User: The target is a bacterial ferredoxin: MTQITYVEASGQSTTVDLPDGWNLMQGAIANGVEGILGECGGSCACATCHCYVDEARLGDLPPASEAELDMLENVAAERRATSRLACQLKASPALAGLILNLPAIQE
The starting binder is a nanobody: QVQLVESGGGSVQAGGSLRLSCAASGNLSNWRIMGWFRQGPGKEREGVASIDIRSGYTYYTDSVKGRFTISQDNAKNTIYLQMNSLKPEDTAMYFCAGFLRDPSGPNPRPATFYWGRGTQVTVSS

This is the structural model for those sequences.
């Protein structure tokens, strides 16, 4: 189990224990976190799971694929250097304690 | 008490099929994302397939795409894993698991993750 914290645009924080191998979008959806829609089921075919990773943790993440980078061009909120798609991040011990800040809009 | 009860495991020859069932306690609509995990001999437990109970969207690990199908039956409070074209590498203990959100609680966040006891699947060559 890997602990992930979701911070909504409102400031509301939700901490979830997520089984390793599940993506971080699934944790948010399972817990009713506002600001992640997950319309494509995590196939990287839509940009509705946009999040901002804590800058200090960027080095713990796998590099974004070309498909993810292309999809990040389509996010509704401001794209930042910390922008990732939550569905492309999988729970693992390397991500323990990761904080995802969620944009106010996804479409 | 929260329970996830798997059934349908067994032995089958390569190329065969099995259907696993997982009976969930309570109303299936209180579960958010449910799925199947497996653990082969000497391996880490890995996710196999999952389903978002509300939307019906499904997720599969690459090694089972096109061969396994996860589904739900809300009337029976059950999810299923149809496993076709089975291979010896599919041999594992298969676990049902998922997030339950108790709607009766004063604050339903966060959902709690529960594991079943597992059912053995053995695929012989």
């Amino acid at each position: 189990m890997t602990q992930i914290t979701y911070v909504e645009a409102s400031g509301q924080s939700t901490t979830v224990d997520l089984p390793d191998g599940w993506n971080l979008m699934q944790g948010a959806i399972a817990n009713g976190v506002e600001g992640i829609l997950g319309e494509c089921g995590g196939s990287c075919a839509c940009a509705t799971c946009h999040c901002y990773v804590d800058e200090a943790r960027l080095g713990d993440l796998p590099p974004a694929s070309e498909a993810e980078l292309d999809m990040l061009e389509n996010v509704a909120a401001e794209r930042r250097a910390t922008s990732r798609l939550a569905c492309q991040l999988k729970a693992s011990p390397a991500l323990a304690g990761l904080i995802l800040n969620l944009p106010a809009i996804q479409e | 008490q929260v329970q996830l009860v798997e059934s349908g495991g067994g032995s089958v020859q390569a190329g065969g099929s099995l259907r696993l069932s997982c009976a969930a306690s309570g109303n299936l609509s209180n579960w958010r994302i449910m799925g199947w995990f497996r653990q082969g001999p000497g391996k880490e437990r890995e996710g196999v397939a999952s389903i978002d109970i509300r939307s019906g969207y499904t997720y599969y690990t690459d090694s089972v795409k096109g061969r396994f199908t996860i589904s739900q039956d809300n009337a029976k409070n059950t999810i299923y894993l149809q496993m076709n074209s089975l291979k010896p590498e599919d041999t594992a203990m298969y676990f049902c698991a998922g997030f339950l959100r108790d709607p009766s609680g004063p604050n339903p966040r966060p959902a709690t993750f529960y594991w079943g006891r597992g059912t053995q699947v053995t695929v012989s060559s």
Where do they meet?

Expert: The site includes the target's helical M25, Q26, I29, A30 and N31, strand residues such as E8, T15 and D17, and loop residues such as P19, W22 and E39. Numbering runs sequentially along each chain, with no antibody scheme. All structures and binding outcomes here are computed, not measured. Each candidate changes the template, the best nanobody so far, and is compared with it.

User: The binder's A111, in CDR3, makes a backbone hydrogen bond to the target's N31. Is the predicted effect of A111G on affinity positive, negative, or null?

Expert: Strongly negative, with no reliable pose. Glycine can make the same backbone bond, so its flexibility may be unsettling the loop.

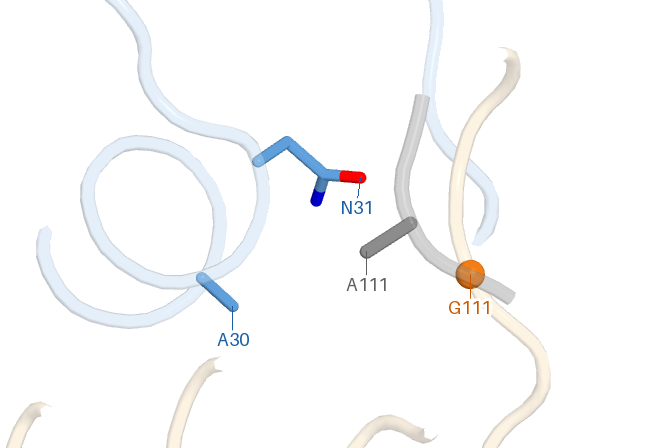
A111G beside the target's A30 and N31, with the old side chain gray, the new one orange and target residues blue. In every panel, a dashed line is a polar contact in that particular model; the text follows the consensus of the predictions, so the two can differ.

User: S50, in CDR2, touches the target's W22 and hydrogen-bonds to Q26. F99, in CDR3, lies against the target's V16, L18, P19, W22 and A30. Consider S50R with F99G. Does the pair raise, lower, or preserve predicted binding?

Expert: It lowers it sharply, and the placement becomes uncertain. Arginine may crowd W22, while glycine leaves a hydrophobic patch uncovered. Either could be responsible.

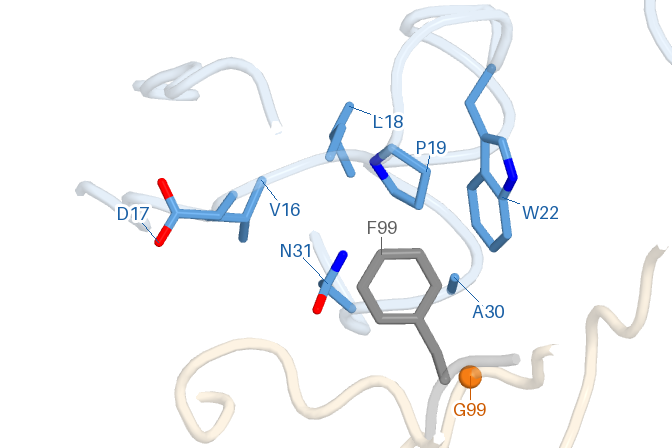
F99G with the target's V16, L18, P19, W22 and A30.

User: Y57, in CDR2, rests on the target's E39 and G41 and hydrogen-bonds to the E39 backbone. Is the Y57N variant predicted to bind more tightly than the template?

Expert: No, less tightly, and without a dependable pose. Asparagine can form hydrogen bonds, but probably lacks the reach and flat surface to cover this loop.

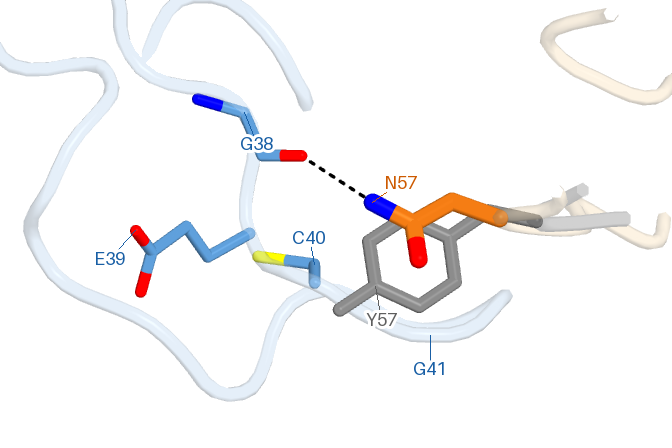
Y57N by the target's loop from G38 to G41.

User: Back to A111 and its backbone bond to the target's N31. Is predicted binding lower or higher after A111K?

Expert: Much lower, with no settled pose. Lysine may be too bulky here. Since glycine also fares badly, I infer that this spot suits a small side chain that still restrains the backbone.

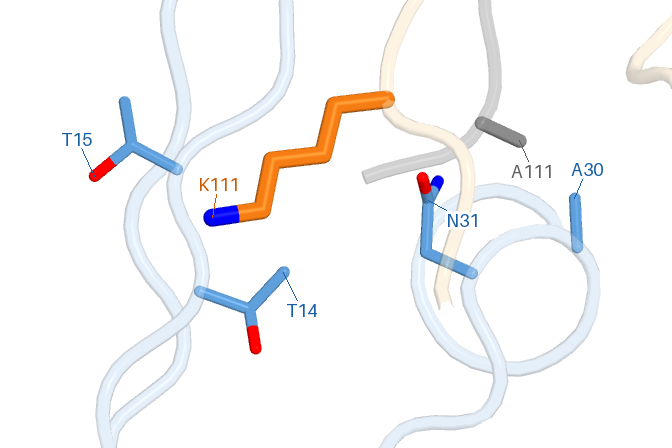
A111K near the target's T14, T15, A30 and N31.

User: F99 covers the target's patch around L18, P19 and W22. Is the modelled effect of F99H alone positive, negative, or null?

Expert: Strongly negative, and the contacts cannot be read reliably. Histidine keeps a ring, but a smaller, more polar one, which probably suits this hydrophobic surface poorly.

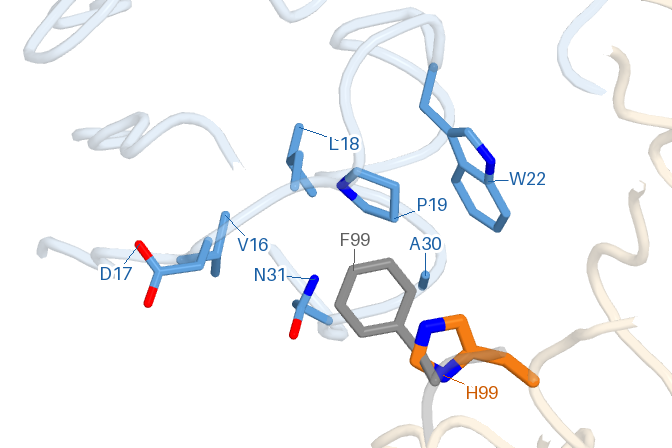
F99H facing the target's V16, L18, P19, W22 and A30.

User: Consider F99L, on that same patch. Does it raise, lower, or preserve predicted binding?

Expert: It lowers it greatly, again without a trustworthy pose. Hydrophobicity alone seems insufficient, and the patch apparently needs a broad aromatic face.

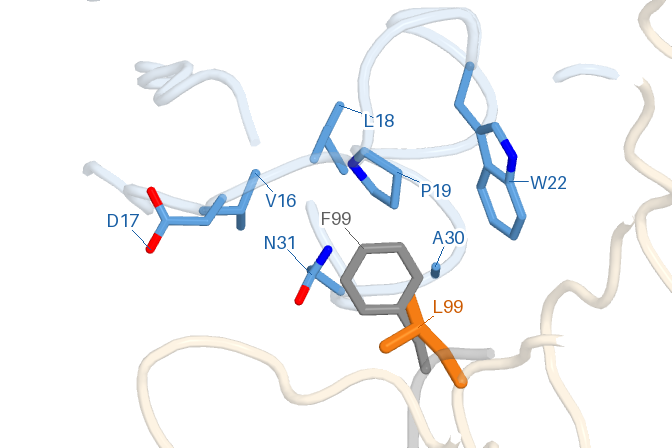
F99L amid the target's V16, L18, P19, W22 and A30.

User: Next, N30D with F99Y. The binder's N30, in CDR1, has no consistent target contact, while F99 spans the hydrophobic patch. Is this variant expected to bind more tightly?

Expert: Yes, more tightly, and it becomes the template. Y99 keeps the target's P19, W22 and A30, gives up V16 and L18, and hydrogen-bonds to the D17 backbone. D30 has no consistent contact either, and Y57 loses touch with the target's G41. The new hydroxyl plausibly anchors the ring, but this pair cannot separate the two changes.

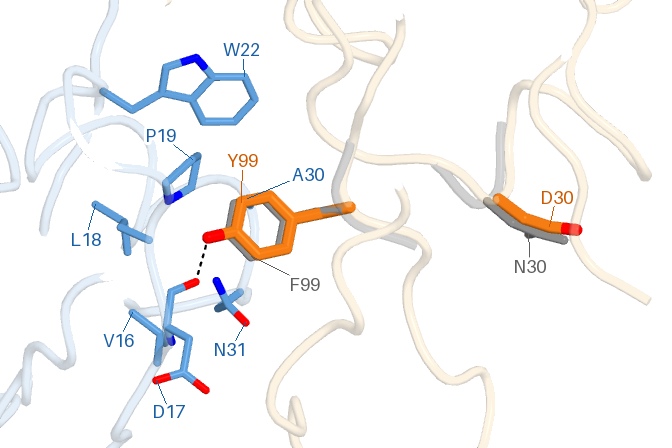
F99Y and N30D, with the target's D17, P19, W22 and A30.

User: F113, in CDR3, sits against the target's M1, P19 and W22. Is predicted binding lower or higher after F113I?

Expert: Lower, and the pose is uncertain. Branched isoleucine probably cannot match a flat ring against proline and tryptophan.

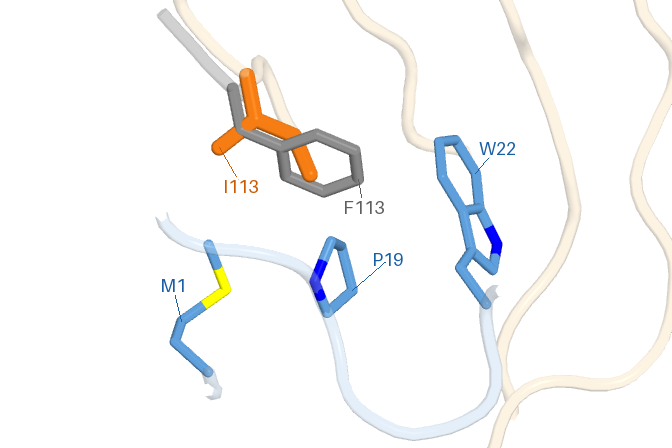
F113I next to the target's M1, P19 and W22.

User: I33, in CDR1, contacts the target's W22, Q26, I29 and A30. Is the predicted effect of I33M positive, negative, or null?

Expert: Positive, so M33 joins the template. It keeps W22, Q26 and I29 but leaves A30, and the binder's R109 now packs against the target's G32. A flexible, unbranched hydrophobic chain may fit the helix better, though the contacts alone do not explain the gain.

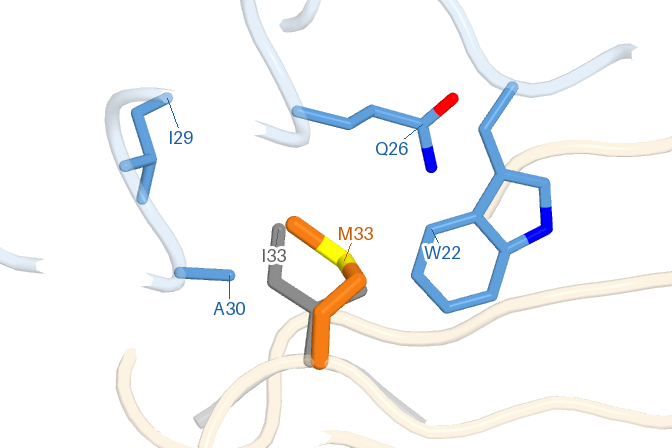
I33M against the target's W22, Q26, I29 and A30.

User: Consider M33S, where methionine lies on the target's W22, Q26 and I29. Does it raise, lower, or preserve computed binding?

Expert: It lowers it drastically, leaving no credible pose. Short, polar serine probably leaves a gap that both isoleucine and methionine fill.

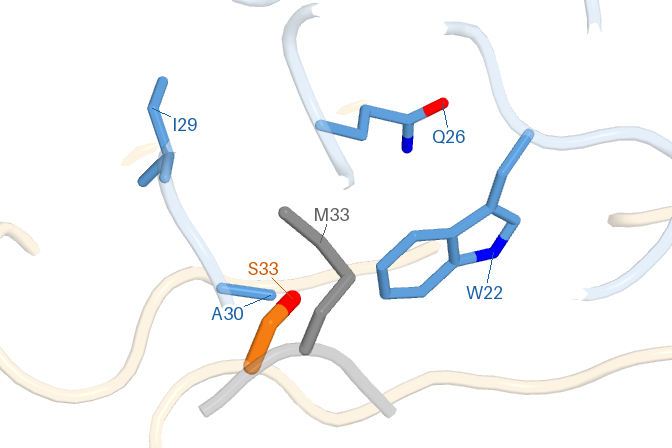
M33S opposite the target's W22, Q26, I29 and A30.

User: In this template's model, Y57 touches the target's G41, while Y99 bonds to the D17 backbone and rests on W22 and A30. Is Y57R with Y99F predicted to bind more tightly?

Expert: No, less tightly. R57 hydrogen-bonds to the target's L37 backbone and leans on E39. F99 regains V16 and L18 but cannot bond to D17, and R109 stops packing on G32. Losing the hydroxyl at 99 or the ring at 57 could each account for the decline.

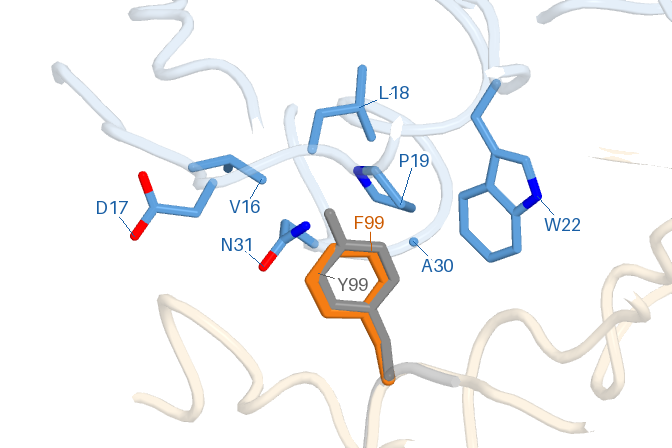
Y99F with the target's V16, D17, L18, W22 and A30.

User: R109, in CDR3, forms a salt bridge with the target's E8, touches T14 and G32, and hydrogen-bonds to the G32 backbone. Is predicted binding lower or higher after R109L?

Expert: Neither; it is essentially the same, and the template keeps R109. L109 only grazes the target's N31. The lost polar bonds may be worth little because water competes for them.

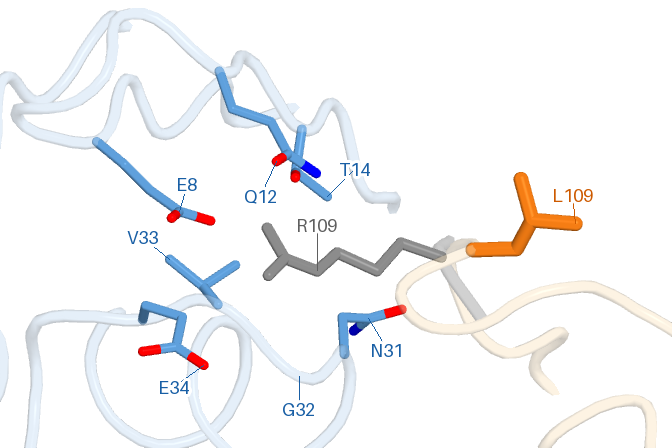
R109L near the target's E8, T14, N31 and G32.

User: S50 touches the target's W22 and hydrogen-bonds to Q26. Is the modelled effect of S50F positive, negative, or null?

Expert: Strongly negative, with no reliable placement. Phenylalanine cannot make serine's bond and probably crowds W22. A lack of room would also fit the earlier pair containing S50R.

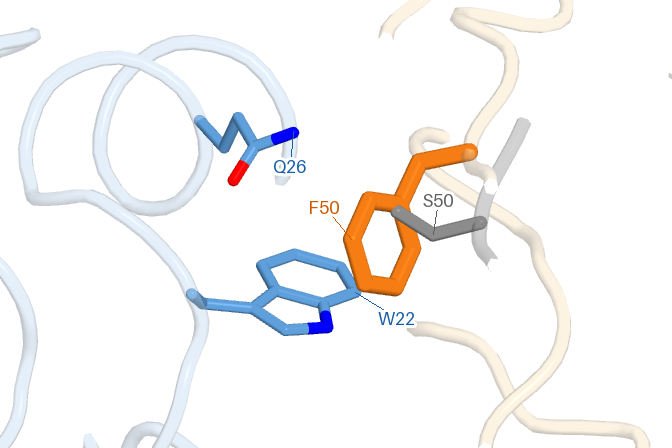
S50F beside the target's W22 and Q26.

User: Consider P110K. This CDR3 proline only brushes the target's T15, V16 and N31. Does the change raise, lower, or preserve predicted binding?

Expert: It raises it, and K110 is carried forward. Lysine hydrogen-bonds to the target's T15 backbone. Proline has no hydrogen to donate, so the gain plausibly comes from engaging this strand, perhaps helped by a freer loop.

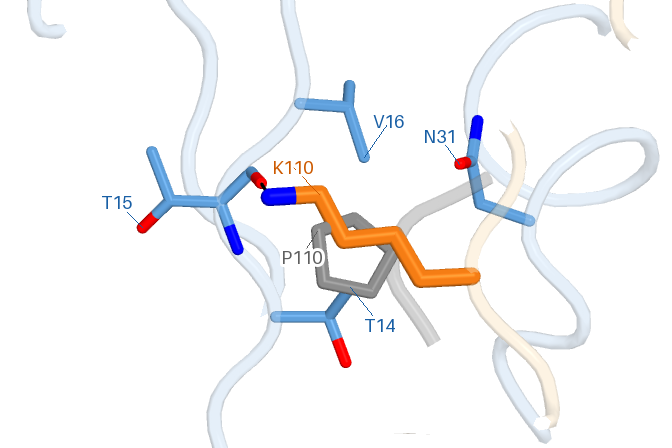
P110K alongside the target's T14, T15, V16 and N31.

User: R109 still pairs with the target's E8, and both touches and hydrogen-bonds to G32. Is the R109N variant expected to bind more tightly?

Expert: No, about as tightly, so the template stands. N109 makes only glancing contact with the target's A30, N31 and G32. As with leucine, the salt bridge appears dispensable.

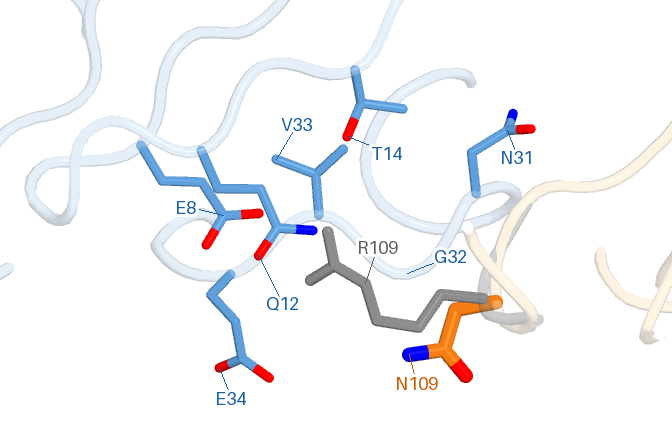
R109N near the target's E8, N31 and G32.

User: The binder's R32, in CDR1, rests on the target's A30, and M33 on W22, Q26 and I29. Is predicted binding lower or higher after R32Y with M33S?

Expert: Far lower, with no convincing pose. M33S alone causes a large drop in an earlier template, so it could explain this one. Tyrosine does not rescue it, and its own effect remains unknown.

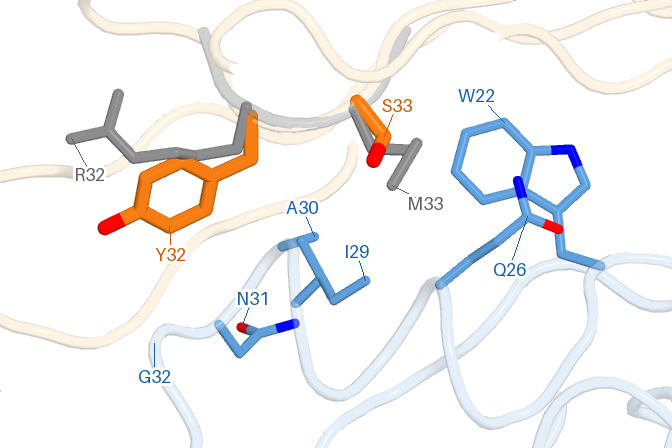
M33S and R32Y, laid onto the earlier design's pose, with the target's W22, Q26, I29 and A30.

User: Which design is best overall?

Expert: The one carrying N30D, I33M, F99Y and P110K: QVQLVESGGGSVQAGGSLRLSCAASGNLSDWRMMGWFRQGPGKEREGVASIDIRSGYTYYTDSVKGRFTISQDNAKNTIYLQMNSLKPEDTAMYFCAGYLRDPSGPNPRKATFYWGRGTQVTVSS
It is predicted to bind far better than the starting nanobody, although its modelled interface is only moderately certain.

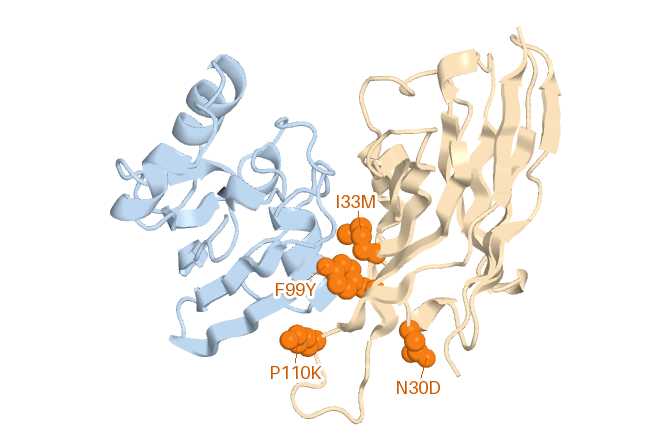
The whole final complex, with the target pale blue, the binder pale orange and the side chains that differ from the start as orange spheres.

User: What does this target want from a binder?

Expert: The predictions favor close packing around the target's P19, W22 and neighboring helix. On the binder, that means a sizeable hydrophobic chain at 33, best as methionine, phenylalanine at 113, and a broad aromatic ring at 99. Tyrosine there also reaches the target's D17 backbone, though its benefit is never isolated. Framework F37 and CDR2's Y59 add packing but are untested.

They also favor small residues at S50 and A111, tyrosine at 57 against the target's E39 loop, and lysine at 110 to bond with the T15 backbone. Position 109 tolerates leucine or asparagine despite losing its salt bridge.

They disfavor bulk at 50, glycine or lysine at 111, serine at 33, and smaller replacements for the rings at 57, 99 and 113.